# Nanobody variants against UPF0102 protein C7373_102202

The target is the bacterial UPF0102 protein C7373_102202: MNGGAARLLGRWGEAVAAEDLRRKGWRLVAAGWQCRFGEIDLIAENSKYITFIEVKLRKNADFAPARAAVDRRKQERLRTSAELYLSQHPTDLQPRFDVAEVYAPDGIATRAPEIIYIEDAF

The starting nanobody, numbered sequentially along its chain: QWQLVESGGGLVQAGGSLRLSCTASGFTGSIFLMGWYRQTAGNEREWVALISDGGDTLYADSVKGRFTISRDNAKNTVYLQMNSLKPEDTAVYYCTAIEYQTVPYGIQFYWGQGTPVTVSS

Structure prediction before any mutation:
Amino acid sequence: MNGGAARLLGRWGEAVAAEDLRRKGWRLVAAGWQCRFGEIDLIAENSKYITFIEVKLRKNADFAPARAAVDRRKQERLRTSAELYLSQHPTDLQPRFDVAEVYAPDGIATRAPEIIYIEDAF
Amino acid sequence: QWQLVESGGGLVQAGGSLRLSCTASGFTGSIFLMGWYRQTAGNEREWVALISDGGDTLYADSVKGRFTISRDNAKNTVYLQMNSLKPEDTAVYYCTAIEYQTVPYGIQFYWGQGTPVTVSS
Repeated sequence: MNGGAARLLGRWGEAVAAEDLRRKGWRLVAAGWQCRFGEIDLIAENSKYITFIEVKLRKNADFAPARAAVDRRKQERLRTSAELYLSQHPTDLQPRFDVAEVYAPDGIATRAPEIIYIEDAF
Repeated sequence: QWQLVESGGGLVQAGGSLRLSCTASGFTGSIFLMGWYRQTAGNEREWVALISDGGDTLYADSVKGRFTISRDNAKNTVYLQMNSLKPEDTAVYYCTAIEYQTVPYGIQFYWGQGTPVTVSS
């Protein structure tokens, strides 16, 4: 898969996750939020939490546990980026970091991709 | 009020060709992805092809080499050229658009009403 196709597939996965979050009662407040420390895939709120979400696209779960590993360097950049976001957008909501695993074994042909959320993943 | 207006469906014999088009209008945000999905009787919808505002494309394996997606950004129109059609391509084809919204922030999926394609053997 070339770089353009992979980027498009990743953006598709983020869109699938964003729509699923909306159906589950979350309000999406940002997508692809960029700052000097990195990018946050999705930011969403409900009545209690503001969550900073890393979206991972997977072919299936057969080879690994449902939990996605986000490497330590990526975790630190996500935490730093979230801290910057919160300094610019104060809130009383409790911050949380989640991973959304989108299982799409057939890529965009996947009819009903399963999404598993790992809440409070780091 | 947003609209996705589809055309080009119909009845064609196996081995034939059809060209679908879909024009998007009335969107307030940026349409970063457009594409097509299809639904056969008794099955859930499946994506067929996707194209970004920058021209990157992605195809389902079952249509690679036979279908070509293209986009005219000036007209906000996406096209699906379907060649070497097979009876298993028989489905209702739906245009889709994915919009980034900035007030409020969000990503929104839009689906058209569908255009039927029947491929007879």

All structures and binding outcomes here are computed predictions, not measurements.

## CDR2 and the middle of CDR3

Trial 1 makes the swap Asp56Arg in CDR2. The starting design is the first parent, meaning the best design so far, and it has no reliable placement on the target from which to read contacts. Given Asp56Arg, the binder is predicted to bind worse. It remains unplaced, so no contact explains the cost of reversing this charge.

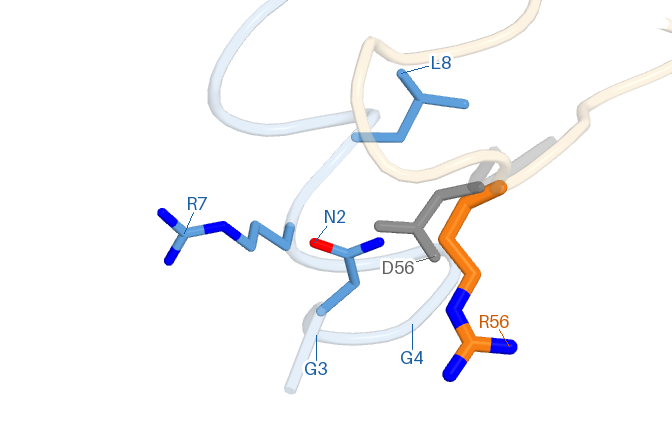
Asp56Arg, with the old side chain in gray, the new one in orange, and target residues including Gly4, Arg7 and Leu8 in blue. Throughout, dashed lines are the polar contacts of just the one model drawn; some don't hold up in repeat predictions, and the text doesn't count them.

Trial 2 makes Leu58Trp in CDR2, where the leucine's partners are likewise unknown. With this swap, we expect looser binding. The larger ring may be hard to accommodate, but no dependable model is available to show it.

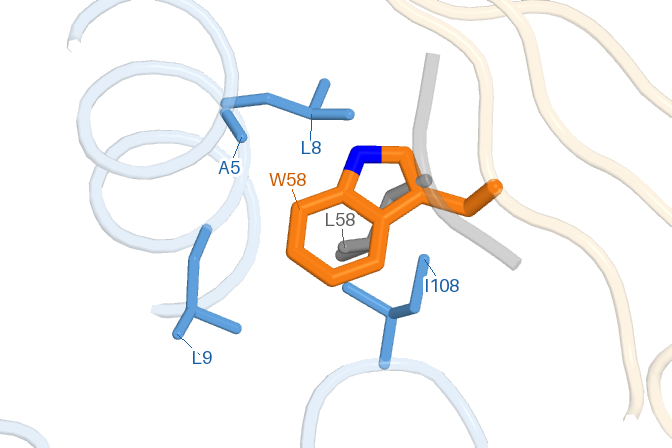
Leu58Trp with target Ala5, Leu8, Leu9 and Ile108.

Trial 3 pairs Ile51Tyr in CDR2 with Tyr105Met in CDR3, and neither old residue has assignable contacts. Relative to the parent, the pair gives a roughly equivalent predicted binder. Its position on the target stays uncertain.

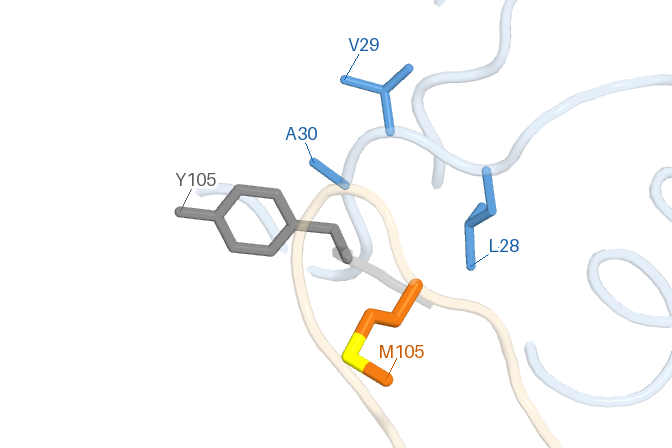
Tyr105Met with target Leu28, Val29 and Ala30.

Trial 4, Tyr100Phe, removes a hydroxyl from CDR3 of the same unplaced parent. The binder is expected to bind much as before. Phe100 only grazes target Arg11, apparently too lightly to matter.

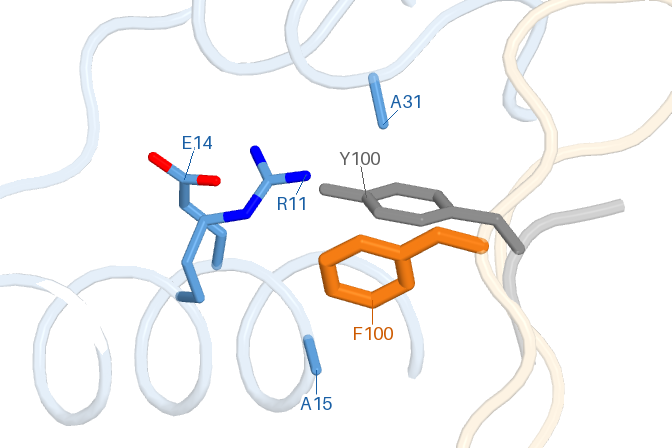
Tyr100Phe with target Arg11, Glu14, Ala15 and Ala31.

Trial 5, Ile51Val, shortens a CDR2 side chain with no established partner. On introducing it, we see about steady predicted binding. Val51 makes only marginal contact with target Leu8, and the starting design remains the parent.

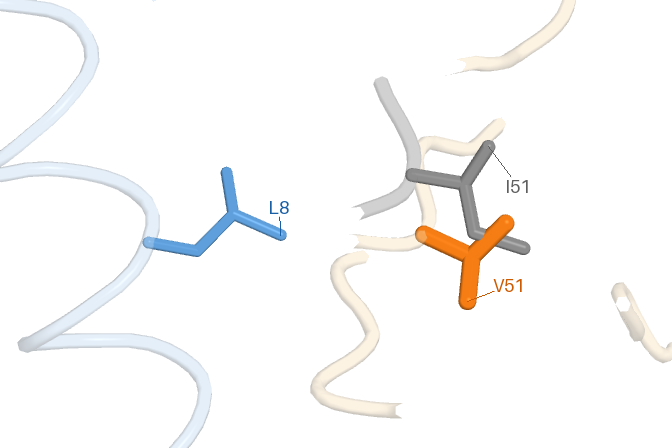
Ile51Val with target Leu8.

Trial 6, Tyr105Gly, removes a CDR3 side chain whose contacts are also undefined. Compared with the parent, this makes a far better predicted binder, and the swap is carried forward. The backbone of Gly105 hydrogen-bonds to the backbone of target Val29. Glycine's small size and conformational freedom probably let the loop approach this strand in a way that tyrosine and methionine do not.

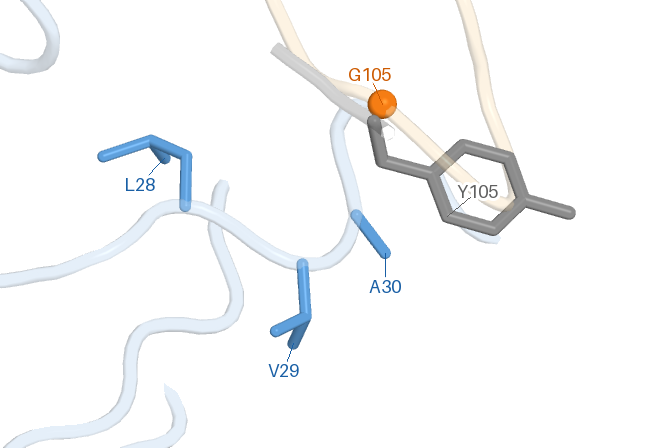
Tyr105Gly with target Leu28, Val29 and Ala30.

## CDR1 and the C-terminal side of CDR3

Trial 7 makes Phe32Leu in CDR1, where the phenylalanine rests against target Leu8 and Arg11. Given leucine, the binder is predicted to bind better, and this variant becomes the parent. Leu32 retains only the Arg11 contact, while binder Tyr100 stops packing against that arginine. A smaller residue may sit more comfortably beside the helix, but the contacts alone do not explain the gain.

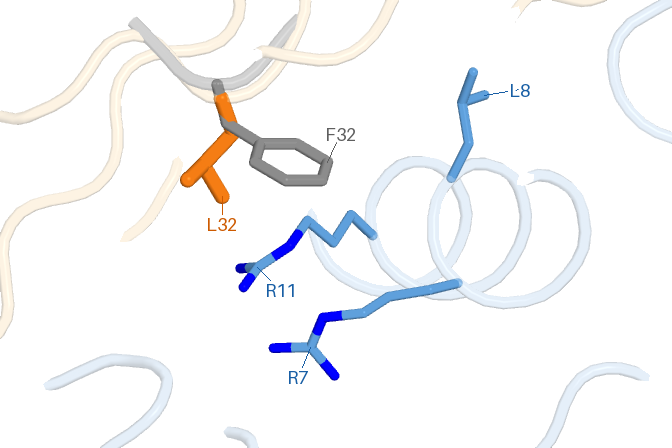
Phe32Leu with target Arg7, Leu8 and Arg11.

Trial 8, Phe109Ile, replaces a CDR3 ring that covers target Trp12, Ala15 and Val16. With this swap, modelled binding loosens. Ile109 reaches only Ala15. Binder Leu58 gains contact with target Ala5, and binder Tyr100 a hydrogen bond to target Arg11, but these apparently cannot replace the ring's broad nonpolar contact.

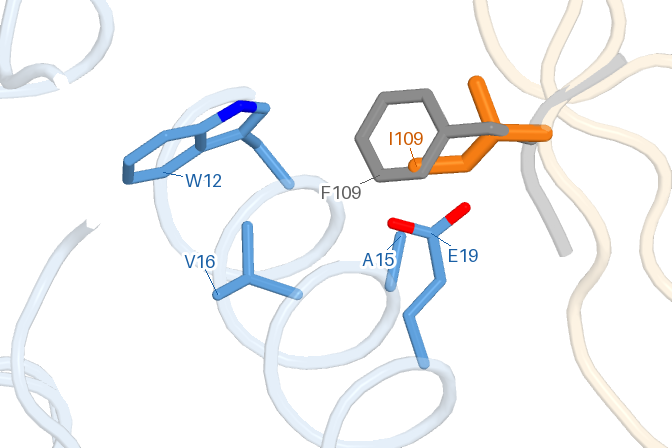
Phe109Ile with target Trp12, Ala15, Val16 and Glu19.

Trial 9, Phe109Leu, replaces the same ring on the same helical patch. Against the parent, the result is a far poorer predicted binder, which can no longer be placed reliably. Both aliphatic replacements suggest that the patch prefers a flat aromatic face, although why leucine fares worse than isoleucine is unclear.

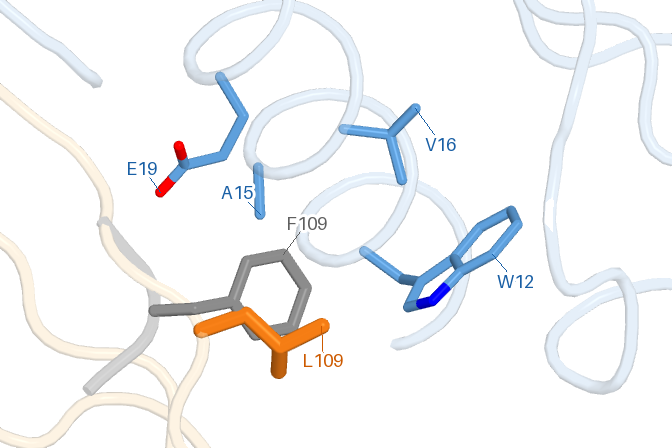
Phe109Leu with target Trp12, Ala15, Val16 and Glu19.

Trial 10 combines Leu33Met in CDR1 with Ile107Asp in CDR3. Leu33 lies against target Leu8 and Trp12, while Ile107 contacts target Glu14, Ala15 and Ala31 and hydrogen-bonds through its backbone to Arg22. Given both swaps, the binder is expected to bind far worse.

Met33 keeps the leucine's partners and adds target Arg11, but Asp107 merely brushes target Glu19 and Arg22. Binder Ile98 loses target Ala15, and binder Tyr100 loses its hydrogen bonds to the target backbone at Ala31 and Gly32. New contacts elsewhere, including a salt bridge from binder Asp56 to target Arg7, do not compensate. A carboxylate on a largely nonpolar patch beside target Glu14 is a plausible cause, though neither swap is tested alone.

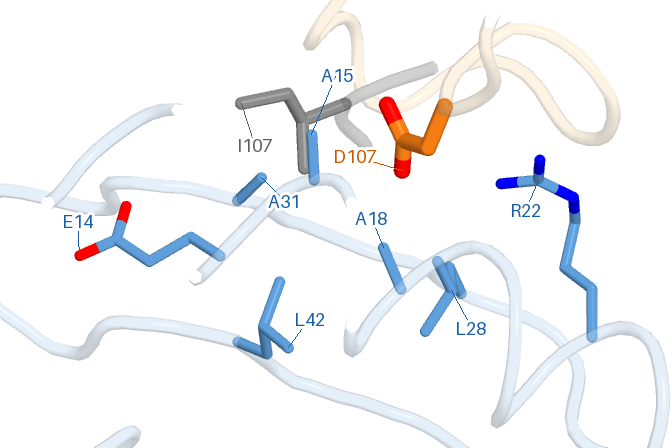
Ile107Asp with target residues including Glu14, Ala15, Arg22 and Ala31.

## The CDR2 face and the length of CDR3

Trial 11 makes Ser52Arg in CDR2, where the serine sits against target Leu8. On introducing arginine, we expect much looser binding. The complex has no trustworthy arrangement, perhaps because a long cationic side chain is crowded here and repelled by nearby target Arg7 and Arg11.

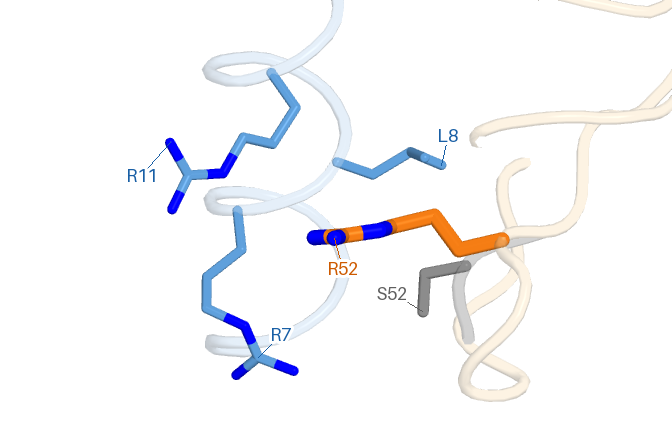
Ser52Arg with target Arg7, Leu8 and Arg11.

Trial 12 joins Ile98Leu and Gly105Lys in CDR3. Ile98 contacts target Ala15, and Gly105 supplies the backbone hydrogen bond to target Val29. Relative to the parent, the pair makes a much poorer predicted binder. Its placement becomes uncertain, which fits a need for glycine at 105, although the altered branching at 98 may contribute.

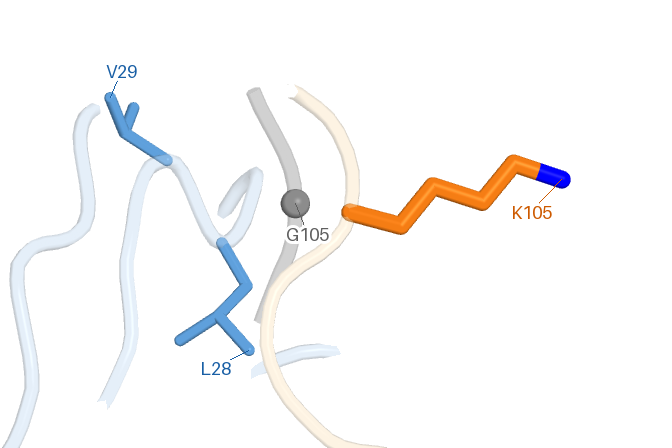
Gly105Lys with target Leu28 and Val29.

Trial 13 combines Leu50Met in CDR2 with Ile107Val in CDR3. Leu50 touches target Leu8 and Ile108, and Ile107 lies on target Glu14, Ala15 and Ala31. Given these swaps, the binder is predicted to bind better, and both are carried forward.

Met50 keeps the same partners. Val107 loses Glu14 but retains both alanines and the backbone hydrogen bond to target Arg22. Binder Tyr100 gives up its hydrogen bonds to target Ala31 and Gly32, along with its packing against Gly32. It now rests on target Arg11 and hydrogen-bonds to that residue's backbone and to Glu14. The shorter valine may leave room for this shift, but the gain cannot be assigned to either swap.

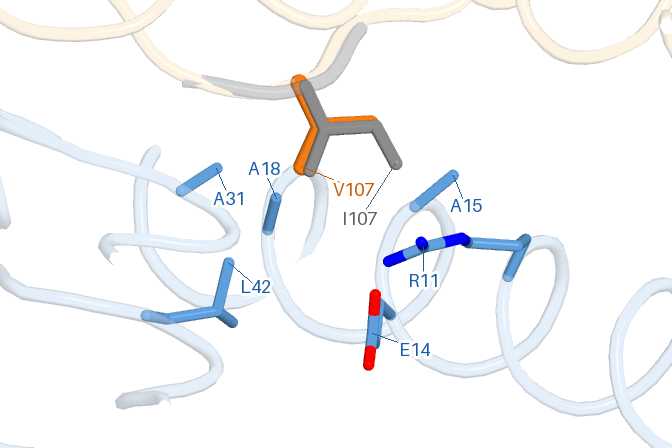
Ile107Val with target residues including Arg11, Glu14, Ala15 and Ala31.

Trial 14 pairs Met50Arg in CDR2 with Val103Ile in CDR3. Met50 contacts target Leu8 and Ile108, whereas Val103 only skims target Val29, Ala30, Trp33 and His89. With both swaps, we see far looser computed binding, and no dependable placement survives. Burying a charge between nonpolar target residues seems the likelier cause, though the two effects are not separated.

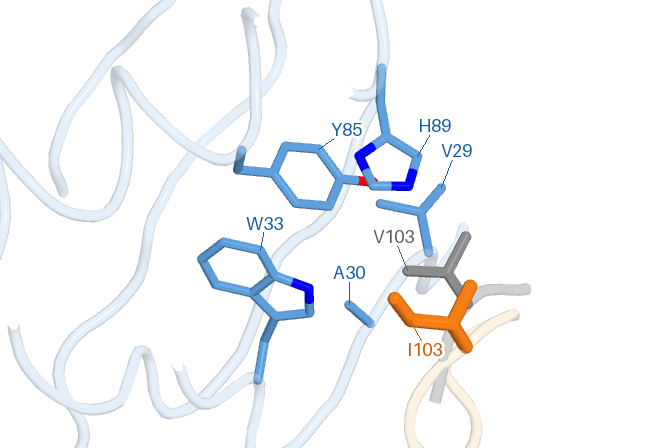
Val103Ile with target Val29, Ala30, Trp33, Tyr85 and His89.

Trial 15, Val103Arg, changes only that lightly engaged valine. Compared with the parent, it gives an approximately equivalent predicted binder and is not retained. Arg103 hydrogen-bonds to target His89. The site is probably exposed enough to accept a charge, and an exposed hydrogen bond often adds little because water competes for it.

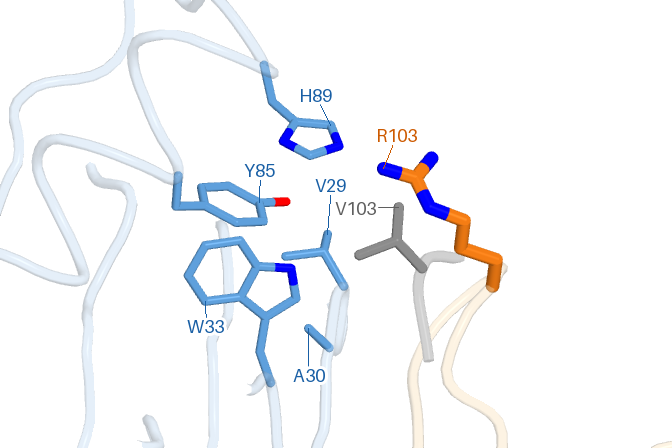
Val103Arg with target Val29, Ala30, Trp33, Tyr85 and His89.

Trial 16 combines Leu58Ile in CDR2 with Phe109Leu in CDR3. Leu58 touches target Leu8, and Phe109 covers target Trp12, Ala15 and Val16. Given this pair, the binder is expected to bind far worse. Ile58 adds target Leu9 and Ile108, and binder Ile98 gains target Trp12, but Leu109 has only a glancing contact with target Glu19. Losing the ring probably dominates, since Phe109Leu alone is also very costly in trial 9.

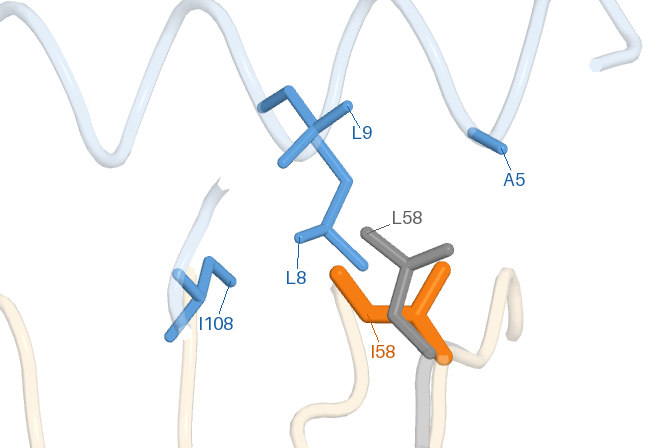
Leu58Ile with target Ala5, Leu8, Leu9 and Ile108.

## The whole interface

The best design overall is the trial 13 variant, which carries Phe32Leu, Leu50Met, Tyr105Gly and Ile107Val. It has a confidently modelled interface and is predicted to bind far better than the start.

Its sequence is: QWQLVESGGGLVQAGGSLRLSCTASGFTGSILLMGWYRQTAGNEREWVAMISDGGDTLYADSVKGRFTISRDNAKNTVYLQMNSLKPEDTAVYYCTAIEYQTVPGGVQFYWGQGTPVTVSS

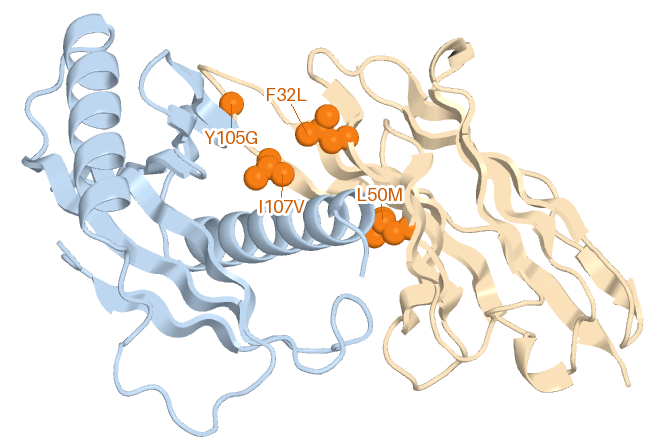
The final complex, with the target in pale blue, the binder in pale orange, and side chains that differ from the start as orange spheres.

The predictions favor a mostly nonpolar binder surface along the target helix from Leu8 to Val16. Binder Leu33, Met50, Ser52 and Leu58 surround target Leu8, and Leu32 meets target Arg11. Binder Ile98, Val107 and Phe109 converge on target Ala15, while framework Trp47 rests on the target loop at Ile108 and Ala109.

The clearest preferences in the binder are glycine at 105, for backbone pairing with target Val29, and phenylalanine at 109, across target Trp12, Ala15 and Val16. Leucine is favored over phenylalanine at 32. Met50 and Val107 are favored as a pair, with Tyr100 then hydrogen-bonding to the target helix, and position 103 accepts either valine or arginine. The predictions argue against leucine or isoleucine at 109, tryptophan at 58, and arginine at 52 or 56. On the weaker evidence of paired swaps, they also favor keeping charge away from positions 50, 105 and 107.